# Heavy- and Light-Chain Substitutions at an Arginine-Rich Face of a Fibronectin Type III Domain

The surface covered by this antibody lies on a fibronectin type III domain-containing protein from Geobacteraceae. It is a strand-and-loop face where several arginines surround a few hydrophobic side chains, with acidic residues along one edge. Every structure and every binding effect described here is a computational prediction; none has been measured in the laboratory.

Target sequence: MLLGTGFDVKPVVKSSNAAYYLGAPGNFRVSRSEVSGELMVTATREKFAASYYLEICEGDVTEEGWKPVDTYVRCFRIVVAGLVPGKRYTFRIRGIGSKGVGPWATSATIMCV

Starting antibody, heavy and light variable domains: VH: QVQLVESGGGVVQPGRSLRLSCAASGFTSDDDEMHWVRQAPGKGLEWVAVMNDEFGLEDYVDSVKGRFTISRDNSKNTLYLQMNRLRAEDTAVYYCARRLVGDFYSDSSYFYSSKIVWGQGTTVTVSS VL: DIQMTQSPSSLSASVGDRVTITCRASQGVSSWVGWYQQKPGKAPKRLIYAASKLESGVPSRFSGSGSGTEFTLTISSVQPEDFVTYYCLQTYGYSLTFGGGTKVEIK

Structure prediction before any mutation:
């Protein structure tokens, strides 16, 4: 469910050191590759994220449609392979840090070629 | 087309510093992936550093970590390599390089290519 | 770091010979390998990108193949201008790592 209340995402609790806030990765983008069956996603690094968790949804975006891709230490130019040319995909990504997980960022929907 | 022109090479003594520049012409965007690559005399090509300022990417080959710093000035479309505590082993031709960005098969704004564009190089000689 | 192991380090050939150069990646890099030619004193020139795609203006005697971890550059009929050094390059990772190079020498 992509309604704002459909995710079990806890607000980041403000601590005495607000510099540890973990936001949604910014500038989350999806693009095609020169290699058929691949899509690339890129996001701006979150300062306090130790890793990033990526999910993919084929076709129309539904809460049930999200499938895990993987967890990455960097969110710059992630290549997602093994996709089906002609199918449409949407991605979402969030940071993972010592204080838990951040909010999701969701990409545009793009057709794999 | 993006064209890359390196400058700032020269002859310096070990332990000294030097800053290389790479001027980029043509359109560039904030998400450019920029590299430095070097080639010692008679040797192969060695990657030195990468940055993408917009996405917070910065990394170095182990032999230069703590001594070299990659940076850029977006207002001048210029990439830099600050080289401190130079050693004889740093003697090389230094190339800047850029990953091409294109709009192949895309109705969105970004496509990262497998292609890398190279400059012509600038020579750094570190000797006593 | 993704390591690229290129072989052979040198080879001898006569004009008209078929030349084959290989690279092995230490991990899967999909088809994100380029092949470069370098003449003495010059910057590297791209011949092949995305493992098998021929760069514009490069003669058709050059071809590339492979995906994953194993890659090959082939020169179907070596010409006098081809007796130079060749490098593979992986562009999959955040660093760019080159093979050690192959010097093609006239027999």
């Amino acid at each position: 469910m992509l309604l704002g209340t459909g995710f079990d995402v806890k607000p980041v609790v403000k601590s005495s050191n607000a510099a540890y806030y973990l936001g949604a990765p910014g500038n989350f983008r999806v693009s095609r590759s020169e290699v058929s069956g691949e899509l690339m996603v890129t996001a701006t690094r979150e300062k306090f994220a130790a890793s990033y968790y990526l999910e993919i949804c084929e076709g129309d975006v539904t809460e049930e449609g999200w499938k895990p891709v993987d967890t990455y230490v960097r969110c710059f130019r992630i290549v997602v392979a093994g996709l089906v040319p002609g199918k449409r995909y949407t991605f979402r990504i969030r940071g993972i840090g010592s204080k838990g997980v951040g909010p999701w960022a969701t990409s545009a929907t793009i057709m794999c070629v | 087309q993006v064209q890359l022109v390196e400058s700032g090479g020269g002859v310096v003594q070990p332990g000294r510093s030097l800053r290389l520049s790479c001027a980029a012409s043509g359109f560039t965007s904030d998400d450019d992936e920029m590299h430095w690559v070097r080639q010692a005399p008679g040797k192969g090509l060695e990657w030195v550093a990468v940055m993408n300022d917009e996405f917070g990417l910065e990394d170095y080959v182990d032999s230069v970590k703590g001594r070299f710093t990659i940076s850029r000035d977006n207002s001048k479309n210029t990439l830099y390599l600050q080289m401190n505590r130079l050693r004889a082993e740093d003697t090389a031709v230094y190339y800047c390089a850029r990953r091409l960005v294109g709009d192949f098969y895309s109705d969105s704004s970004y496509f990262y290519s497998s292609k890398i564009v190279w400059g012509q190089g600038t020579t750094v000689t570190v000797s006593s | 770091d993704i390591q690229m192991t290129q072989s052979p380090s040198s080879l001898s050939a006569s004009v008209g010979d078929r030349v084959t150069i290989t690279c092995r990646a230490s991990q899967g890099v999909s088809s994100w390998v380029g092949w470069y030619q370098q003449k003495p004193g010059k910057a590297p020139k791209r011949l092949i990108y995305a493992a098998s795609k021929l760069e514009s203006g490069v003669p058709s005697r050059f071809s590339g193949s492979g995906s994953g971890t194993e890659f090959t550059l082939t020169i179907s009929s070596v010409q006098p201008e081809d007796f130079v050094t060749y490098y593979c390059l992986q562009t999959y990772g955040y660093s760019l790592t080159f093979g050690g190079g192959t010097k093609v020498e006239i027999k």

Residues are numbered sequentially along each chain, not by an antibody numbering scheme. On the target, Arg29, Arg32, Arg74 and Arg77 supply positive charge, Phe76, Met40 and Val79 supply hydrophobic surface, and Glu34 and Glu38 form the acidic edge. The heavy chain covers most of this face. Its second CDR sits around target Phe76, and its long third CDR runs past target Arg29, Arg32 and Glu34. The light chain reaches target Glu34, Glu38, Val79 and the Arg74–Arg77 stretch. The starting antibody is the first baseline, and each mutant is compared with the baseline current at that point.

## Heavy-chain E33V

Glu33 lies in the first heavy-chain CDR, where it rests against target Phe76 and forms a salt bridge with target Arg77. The substitution replaces it with valine. The mutant is a far poorer predicted binder, and the baseline stands. The model finds no dependable placement for the mutant, so there are no new contacts to read. A likely reason is the loss of negative charge beside an arginine-rich surface.

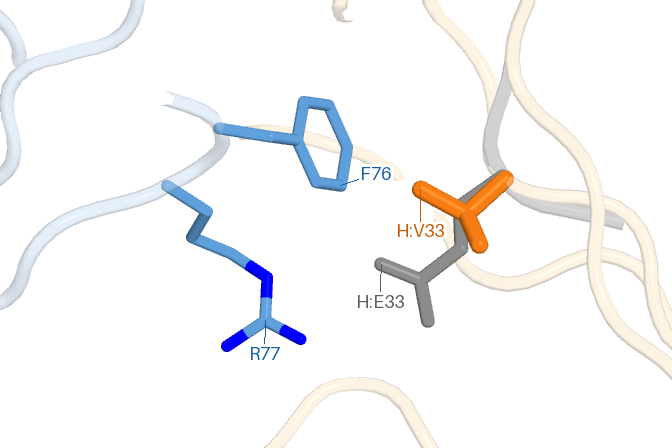
Heavy-chain E33V, with the old side chain in gray, the new one in orange and target residues Phe76 and Arg77 in blue; the mutant is laid onto the earlier design's pose. Each close-up shows one of several predicted models, with close polar atoms joined by dashes; a bond that most other predictions lack is treated as absent in the text.

## Heavy-chain S114K

Ser114, in the third heavy-chain CDR, hydrogen bonds to target Glu34 through both its backbone and its side chain. Lysine takes its place. This mutant is a poorer predicted binder and is not carried forward. Lys114 keeps the backbone hydrogen bond, gains a salt bridge with target Glu38 and lies against target Ser33 and Val35. The new salt bridge evidently does not compensate, perhaps because the small hydroxyl side chain's own hydrogen bond to Glu34 is gone.

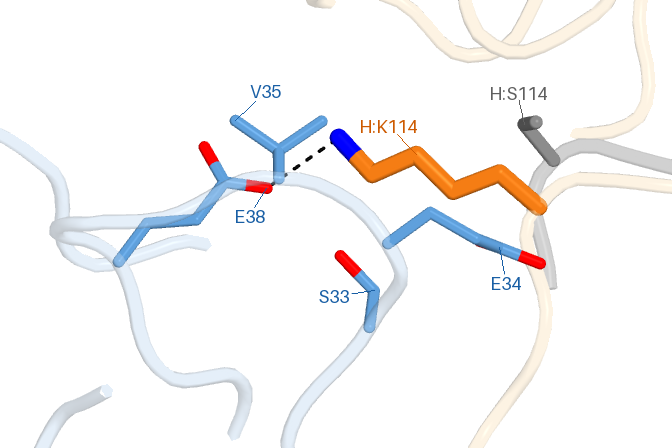
Close-up of heavy-chain S114K with target residues Ser33, Glu34, Val35 and Glu38.

## Heavy-chain Y110R

Tyr110, also in the third heavy-chain CDR, hydrogen bonds to target Arg29 and rests against it. The substitution is arginine. Here the mutant is a better predicted binder and becomes the new baseline. Arg110 still lies along target Arg29, now with like charges close together, while its backbone pairs with the backbones of target Val30 and Arg32. The side-chain contacts do not explain the gain; the added backbone pairing may contribute.

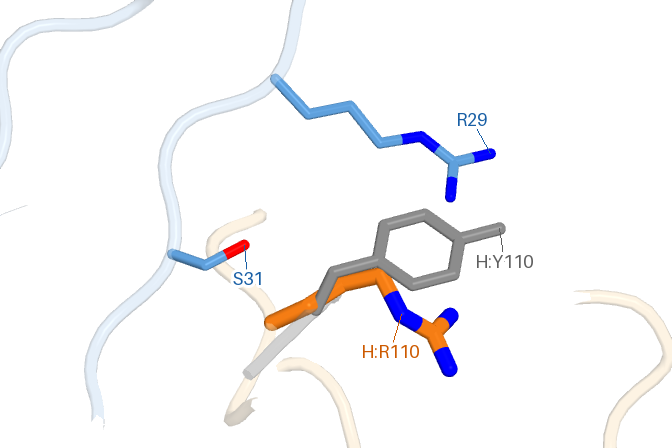
Close-up of heavy-chain Y110R with target residues Arg29 and Ser31.

## Heavy-chain D107E

In the new baseline, heavy-chain Asp107 forms a salt bridge with target Arg32 and touches target Ile110. Glutamate keeps the negative charge on a longer side chain. The mutant is an equivalent predicted binder, so the baseline is kept. Glu107 makes no lasting contact with the target, and neighboring heavy-chain Ser109 also leaves target Ile110. The salt bridge to Arg32 therefore seems to contribute little in the model.

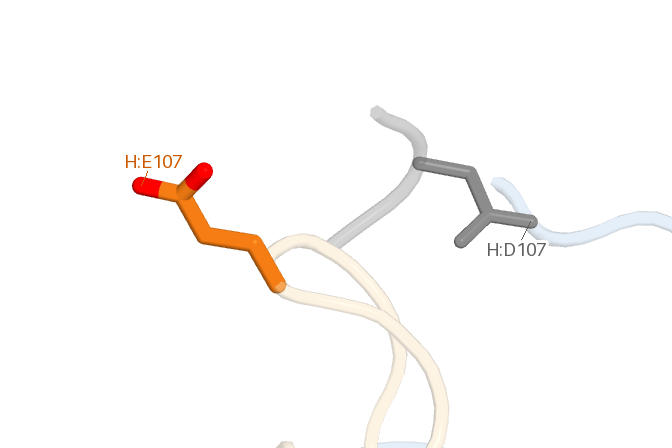
Close-up of heavy-chain D107E, with the old binder laid onto the new pose; no target residue is close enough to be drawn.

## Heavy-chain F55Y + L57F

Both positions belong to the second heavy-chain CDR. Phe55 nestles among target Asn27, Arg29, Thr42, Ala43 and Phe76, while Leu57 touches target Phe76. Tyrosine replaces the first and phenylalanine the second. Together they make a better predicted binder, and both are carried forward.

Tyr55 keeps most of the old packing, adds target Thr44, and hydrogen bonds through its side chain to the backbone of target Asn27. Phe57 remains against target Phe76. Elsewhere, heavy-chain Asp103 gains a salt bridge with target Arg29, while those from heavy-chain Asp31 to Arg29 and Glu33 to Arg77 are lost. Tyrosine's added hydroxyl plausibly helps, but the two substitutions are not separated.

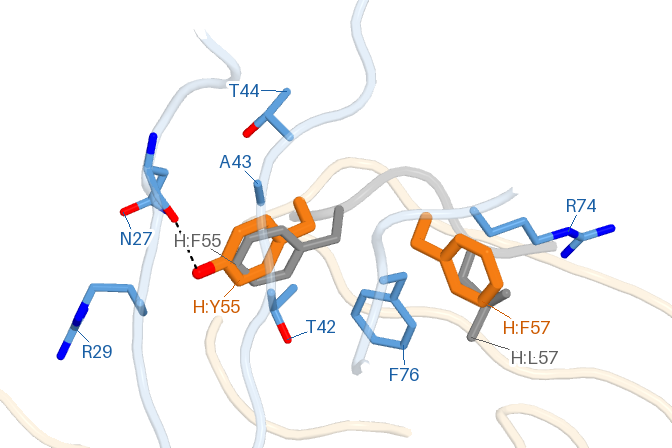
Close-up of heavy-chain F55Y + L57F with target residues Asn27, Arg29, Thr42, Ala43, Thr44, Arg74 and Phe76.

## Heavy-chain K115P + light-chain Y92R

Heavy-chain Lys115 makes only a glancing contact with target Glu34. Light-chain Tyr92, in the third light-chain CDR, offers a backbone hydrogen bond to target Arg77 and rests against target Val79. Proline and arginine replace them. The double mutant is a poorer predicted binder, and neither substitution is retained.

Pro115 has no lasting contact, and Arg92 keeps the backbone hydrogen bond but leaves Val79. The whole pose shifts: the heavy-chain salt bridges Asp103–Arg29 and Asp107–Arg32 disappear, while Asp31–Arg29 and Glu33–Arg77 return. With two changes made at once, this result alone cannot say which is responsible.

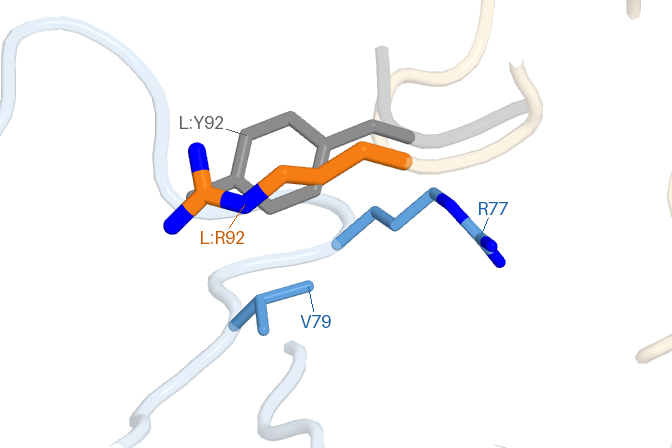
Close-up of light-chain Y92R, from the double mutant, with target residues Arg77 and Val79.

## Light-chain A50Y

Ala50, in the second light-chain CDR, lightly brushes target Glu34 and Val35. The substitution puts a tyrosine there. The result is a far poorer predicted binder, and alanine stays in the baseline. No trustworthy arrangement of the complex emerges from the model. A large aromatic ring probably crowds a spot that previously held only a small side chain.

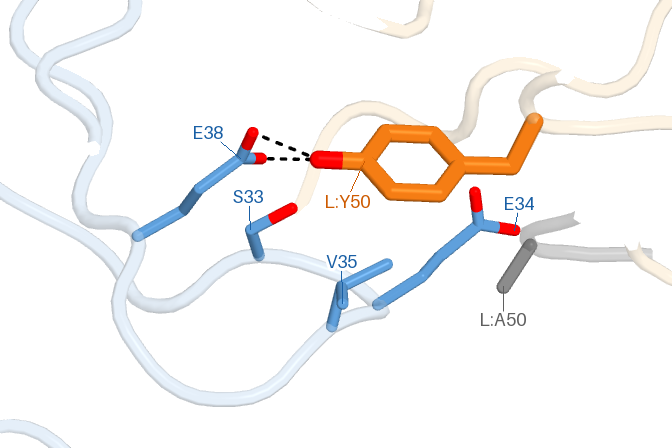
Close-up of light-chain A50Y with target residues Ser33, Glu34, Val35 and Glu38.

## Heavy-chain Y112Q

Tyr112 sits centrally in the third heavy-chain CDR. Its backbone pairs with that of target Arg32, and its side chain rests against target Met40 and Arg77 and hydrogen bonds to Arg77. Glutamine replaces it. As a predicted binder the mutant is poorer, leaving the baseline unchanged. Gln112 keeps the backbone pairing and the packing on Arg77, picks up target Ser31, and loses both Met40 and the hydrogen bond. Losing the aromatic ring is the likely cost.

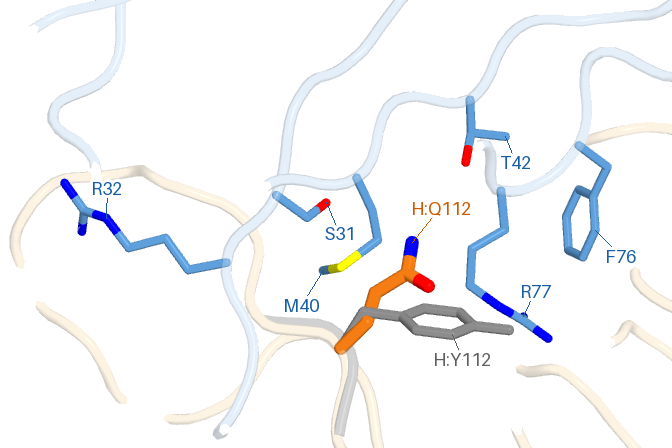
Close-up of heavy-chain Y112Q with target residues Ser31, Arg32, Met40, Thr42, Phe76 and Arg77.

## Heavy-chain Y112S

The same baseline tyrosine, with its contacts to target Arg32, Met40 and Arg77, is now exchanged for serine. This mutant is a far poorer predicted binder, and Tyr112 remains. Ser112 touches only target Met40, the pose shifts, and the backbone pairing with Arg32 is lost. Heavy-chain Glu33 regains its salt bridge with target Arg77, but that does not rescue the design. Serine lacks the aromatic ring, as glutamine does, and is smaller still.

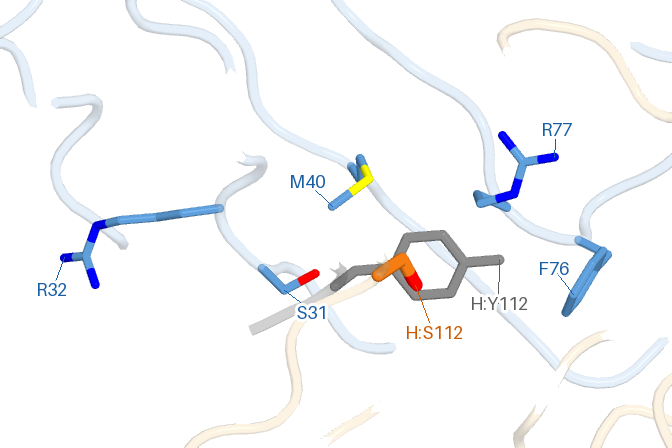
Close-up of heavy-chain Y112S with target residues Ser31, Arg32, Met40, Phe76 and Arg77.

## Heavy-chain E33G

In the current baseline, heavy-chain Glu33 has only a slight contact with target Phe76. Glycine removes its side chain entirely. The mutant is a far poorer predicted binder and is set aside, again without a reliable pose. As with valine, the negative charge facing the arginines is lost. That fits both results, although the slight contact in this baseline does not by itself account for so large a drop.

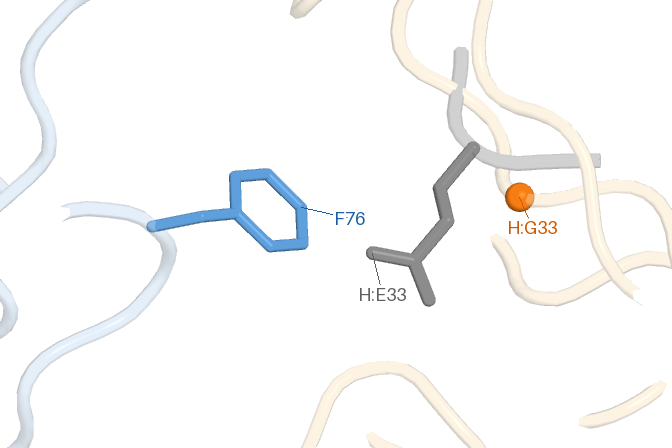
Close-up of heavy-chain E33G with target residue Phe76.

## Heavy-chain S113A

Ser113, in the third heavy-chain CDR, hydrogen bonds to target Glu34. Alanine removes only the hydroxyl. Even so, the mutant is a far poorer predicted binder, and serine is kept. Ala113 makes a backbone hydrogen bond to Glu34, and heavy-chain Asp31 and Glu33 regain salt bridges with target Arg29 and Arg77. Against this, Asp103 loses its salt bridge with Arg29, and Arg110 its backbone pairing with target Val30. The missing hydroxyl is a plausible cause, though the contacts do not fully explain the size of the effect.

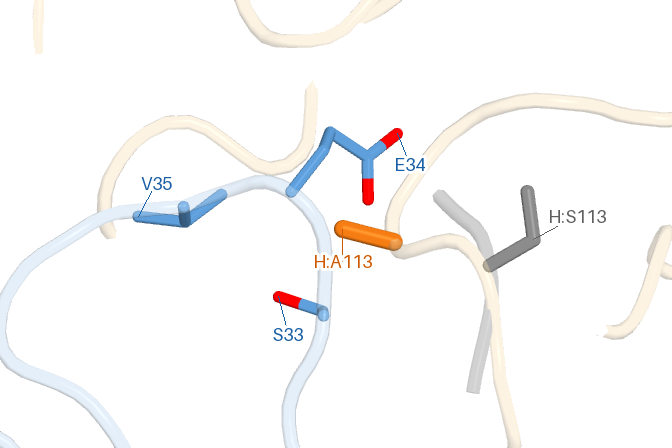
Close-up of heavy-chain S113A, with the old binder laid onto the new pose and target residues Ser33, Glu34 and Val35.

## Heavy-chain F57G + S114T

Heavy-chain Phe57 rests against target Phe76, and Ser114 hydrogen bonds to target Glu34 through backbone and side chain. Glycine and threonine replace them. The double mutant and the baseline are about equal as predicted binders, so neither substitution is adopted. Gly57 has no lasting contact, whereas Thr114 keeps both hydrogen bonds and also lies against Glu34. Threonine retains serine's hydroxyl, which may be why it is accommodated, but a loss at one position could be masking a gain at the other.

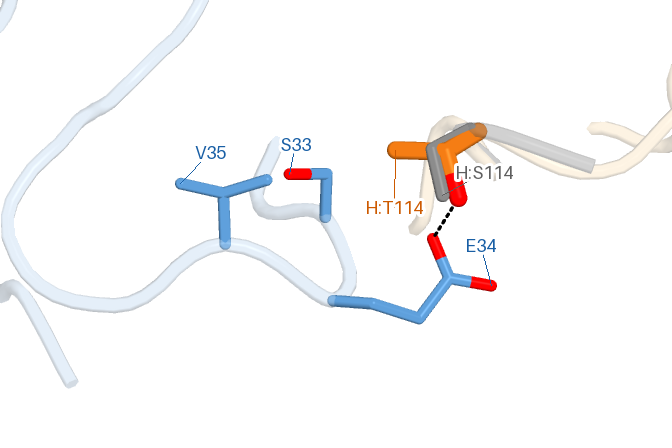
Close-up of heavy-chain S114T, from the double mutant, with target residues Ser33, Glu34 and Val35.

## Light-chain Y92R

This substitution now appears without K115P. In the baseline, light-chain Tyr92 makes a backbone hydrogen bond to target Arg77 and rests against target Val79. The arginine mutant is a better predicted binder and becomes the baseline.

Arg92 stays against Val79, and its side chain hydrogen bonds to the Val79 backbone. The pose shifts so that heavy-chain Asp31 and Glu33 both form salt bridges with target Arg77, while heavy-chain Arg99 no longer sits close to that like charge. Better charge pairing around Arg77 is a likely reason. Since the earlier pair differs only by K115P, the proline appears to be what made that combination poorer.

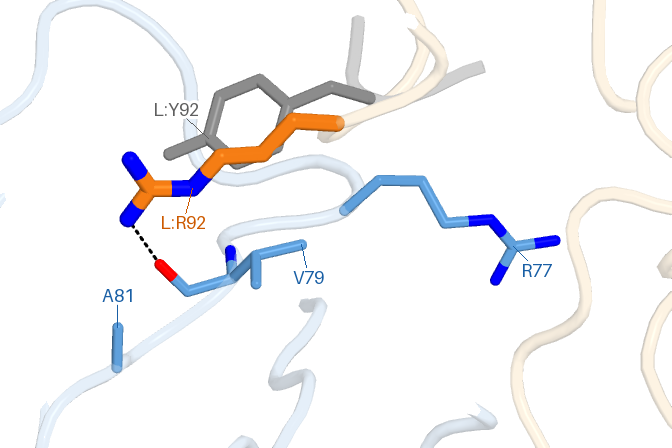
Close-up of light-chain Y92R with target residues Arg77, Val79 and Ala81.

## Heavy-chain F111I

Phe111, in the third heavy-chain CDR, rests against target Arg32, Ser33 and Glu34. Isoleucine is hydrophobic too, but smaller and not aromatic. The mutant is a poorer predicted binder, and phenylalanine stays. Ile111 reaches only Ser33. New contacts to Glu34 from heavy-chain Ser113 and light-chain Tyr49 and Lys53 do not make up the difference, probably because the smaller side chain covers less of the target.

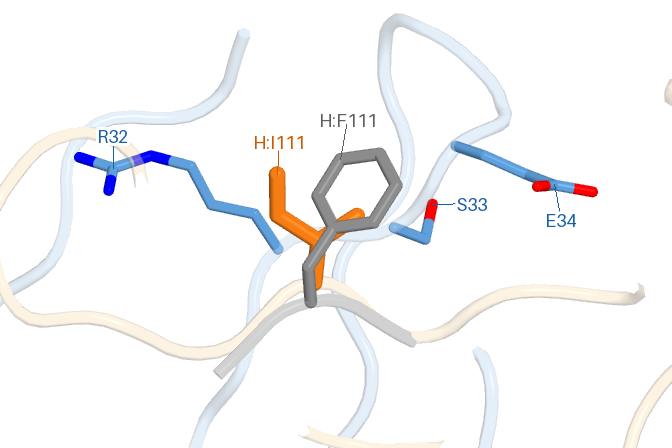
Close-up of heavy-chain F111I with target residues Arg32, Ser33 and Glu34.

## The final design

The overall best design carries heavy-chain Y110R, F55Y and L57F together with light-chain Y92R, and is a far better predicted binder than the starting antibody.

Final antibody, heavy and light variable domains: VH: QVQLVESGGGVVQPGRSLRLSCAASGFTSDDDEMHWVRQAPGKGLEWVAVMNDEYGFEDYVDSVKGRFTISRDNSKNTLYLQMNRLRAEDTAVYYCARRLVGDFYSDSSRFYSSKIVWGQGTTVTVSS VL: DIQMTQSPSSLSASVGDRVTITCRASQGVSSWVGWYQQKPGKAPKRLIYAASKLESGVPSRFSGSGSGTEFTLTISSVQPEDFVTYYCLQTRGYSLTFGGGTKVEIK

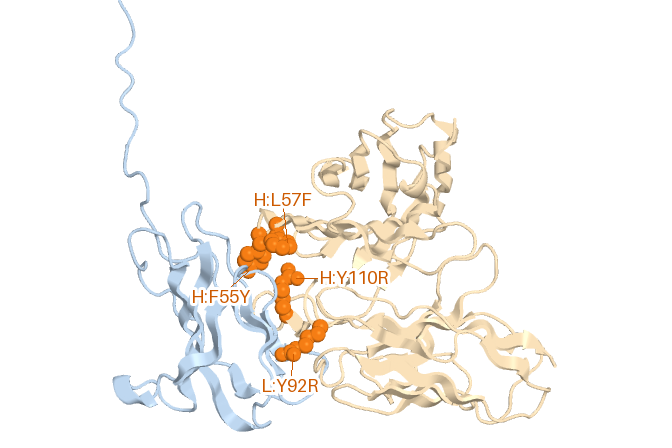
The whole final complex, with the target in pale blue, the binder in pale orange and the side chains that differ from the start as orange spheres.

## What this target wants from a binder

The predictions favor negative charge facing the target's arginines, above all at heavy-chain position 33, where neither valine nor glycine is tolerated. Not every acid matters equally: the Asp107 salt bridge can be lost at no predicted cost.

Aromatic side chains suit the middle of the interface. Heavy-chain Tyr112 outperforms glutamine and serine, and Phe111 outperforms isoleucine. Tyrosine at 55 with phenylalanine at 57 is favored as a pair, though their separate contributions remain unknown.

Near target Glu34, small hydroxyl side chains are the safer choice. Serine is strongly preferred to alanine at heavy-chain 113 and is better than lysine at 114, where threonine may also serve. Arginine is favored at heavy-chain 110, for reasons the contacts leave unclear, and at light-chain 92, where it reaches the Val79 backbone.

The predictions advise against bulk at light-chain position 50, proline at heavy-chain 115, and the loss of the acid at heavy-chain 33. They also caution against judging a substitution by one new salt bridge, since S114K gains one and is still a poorer predicted binder.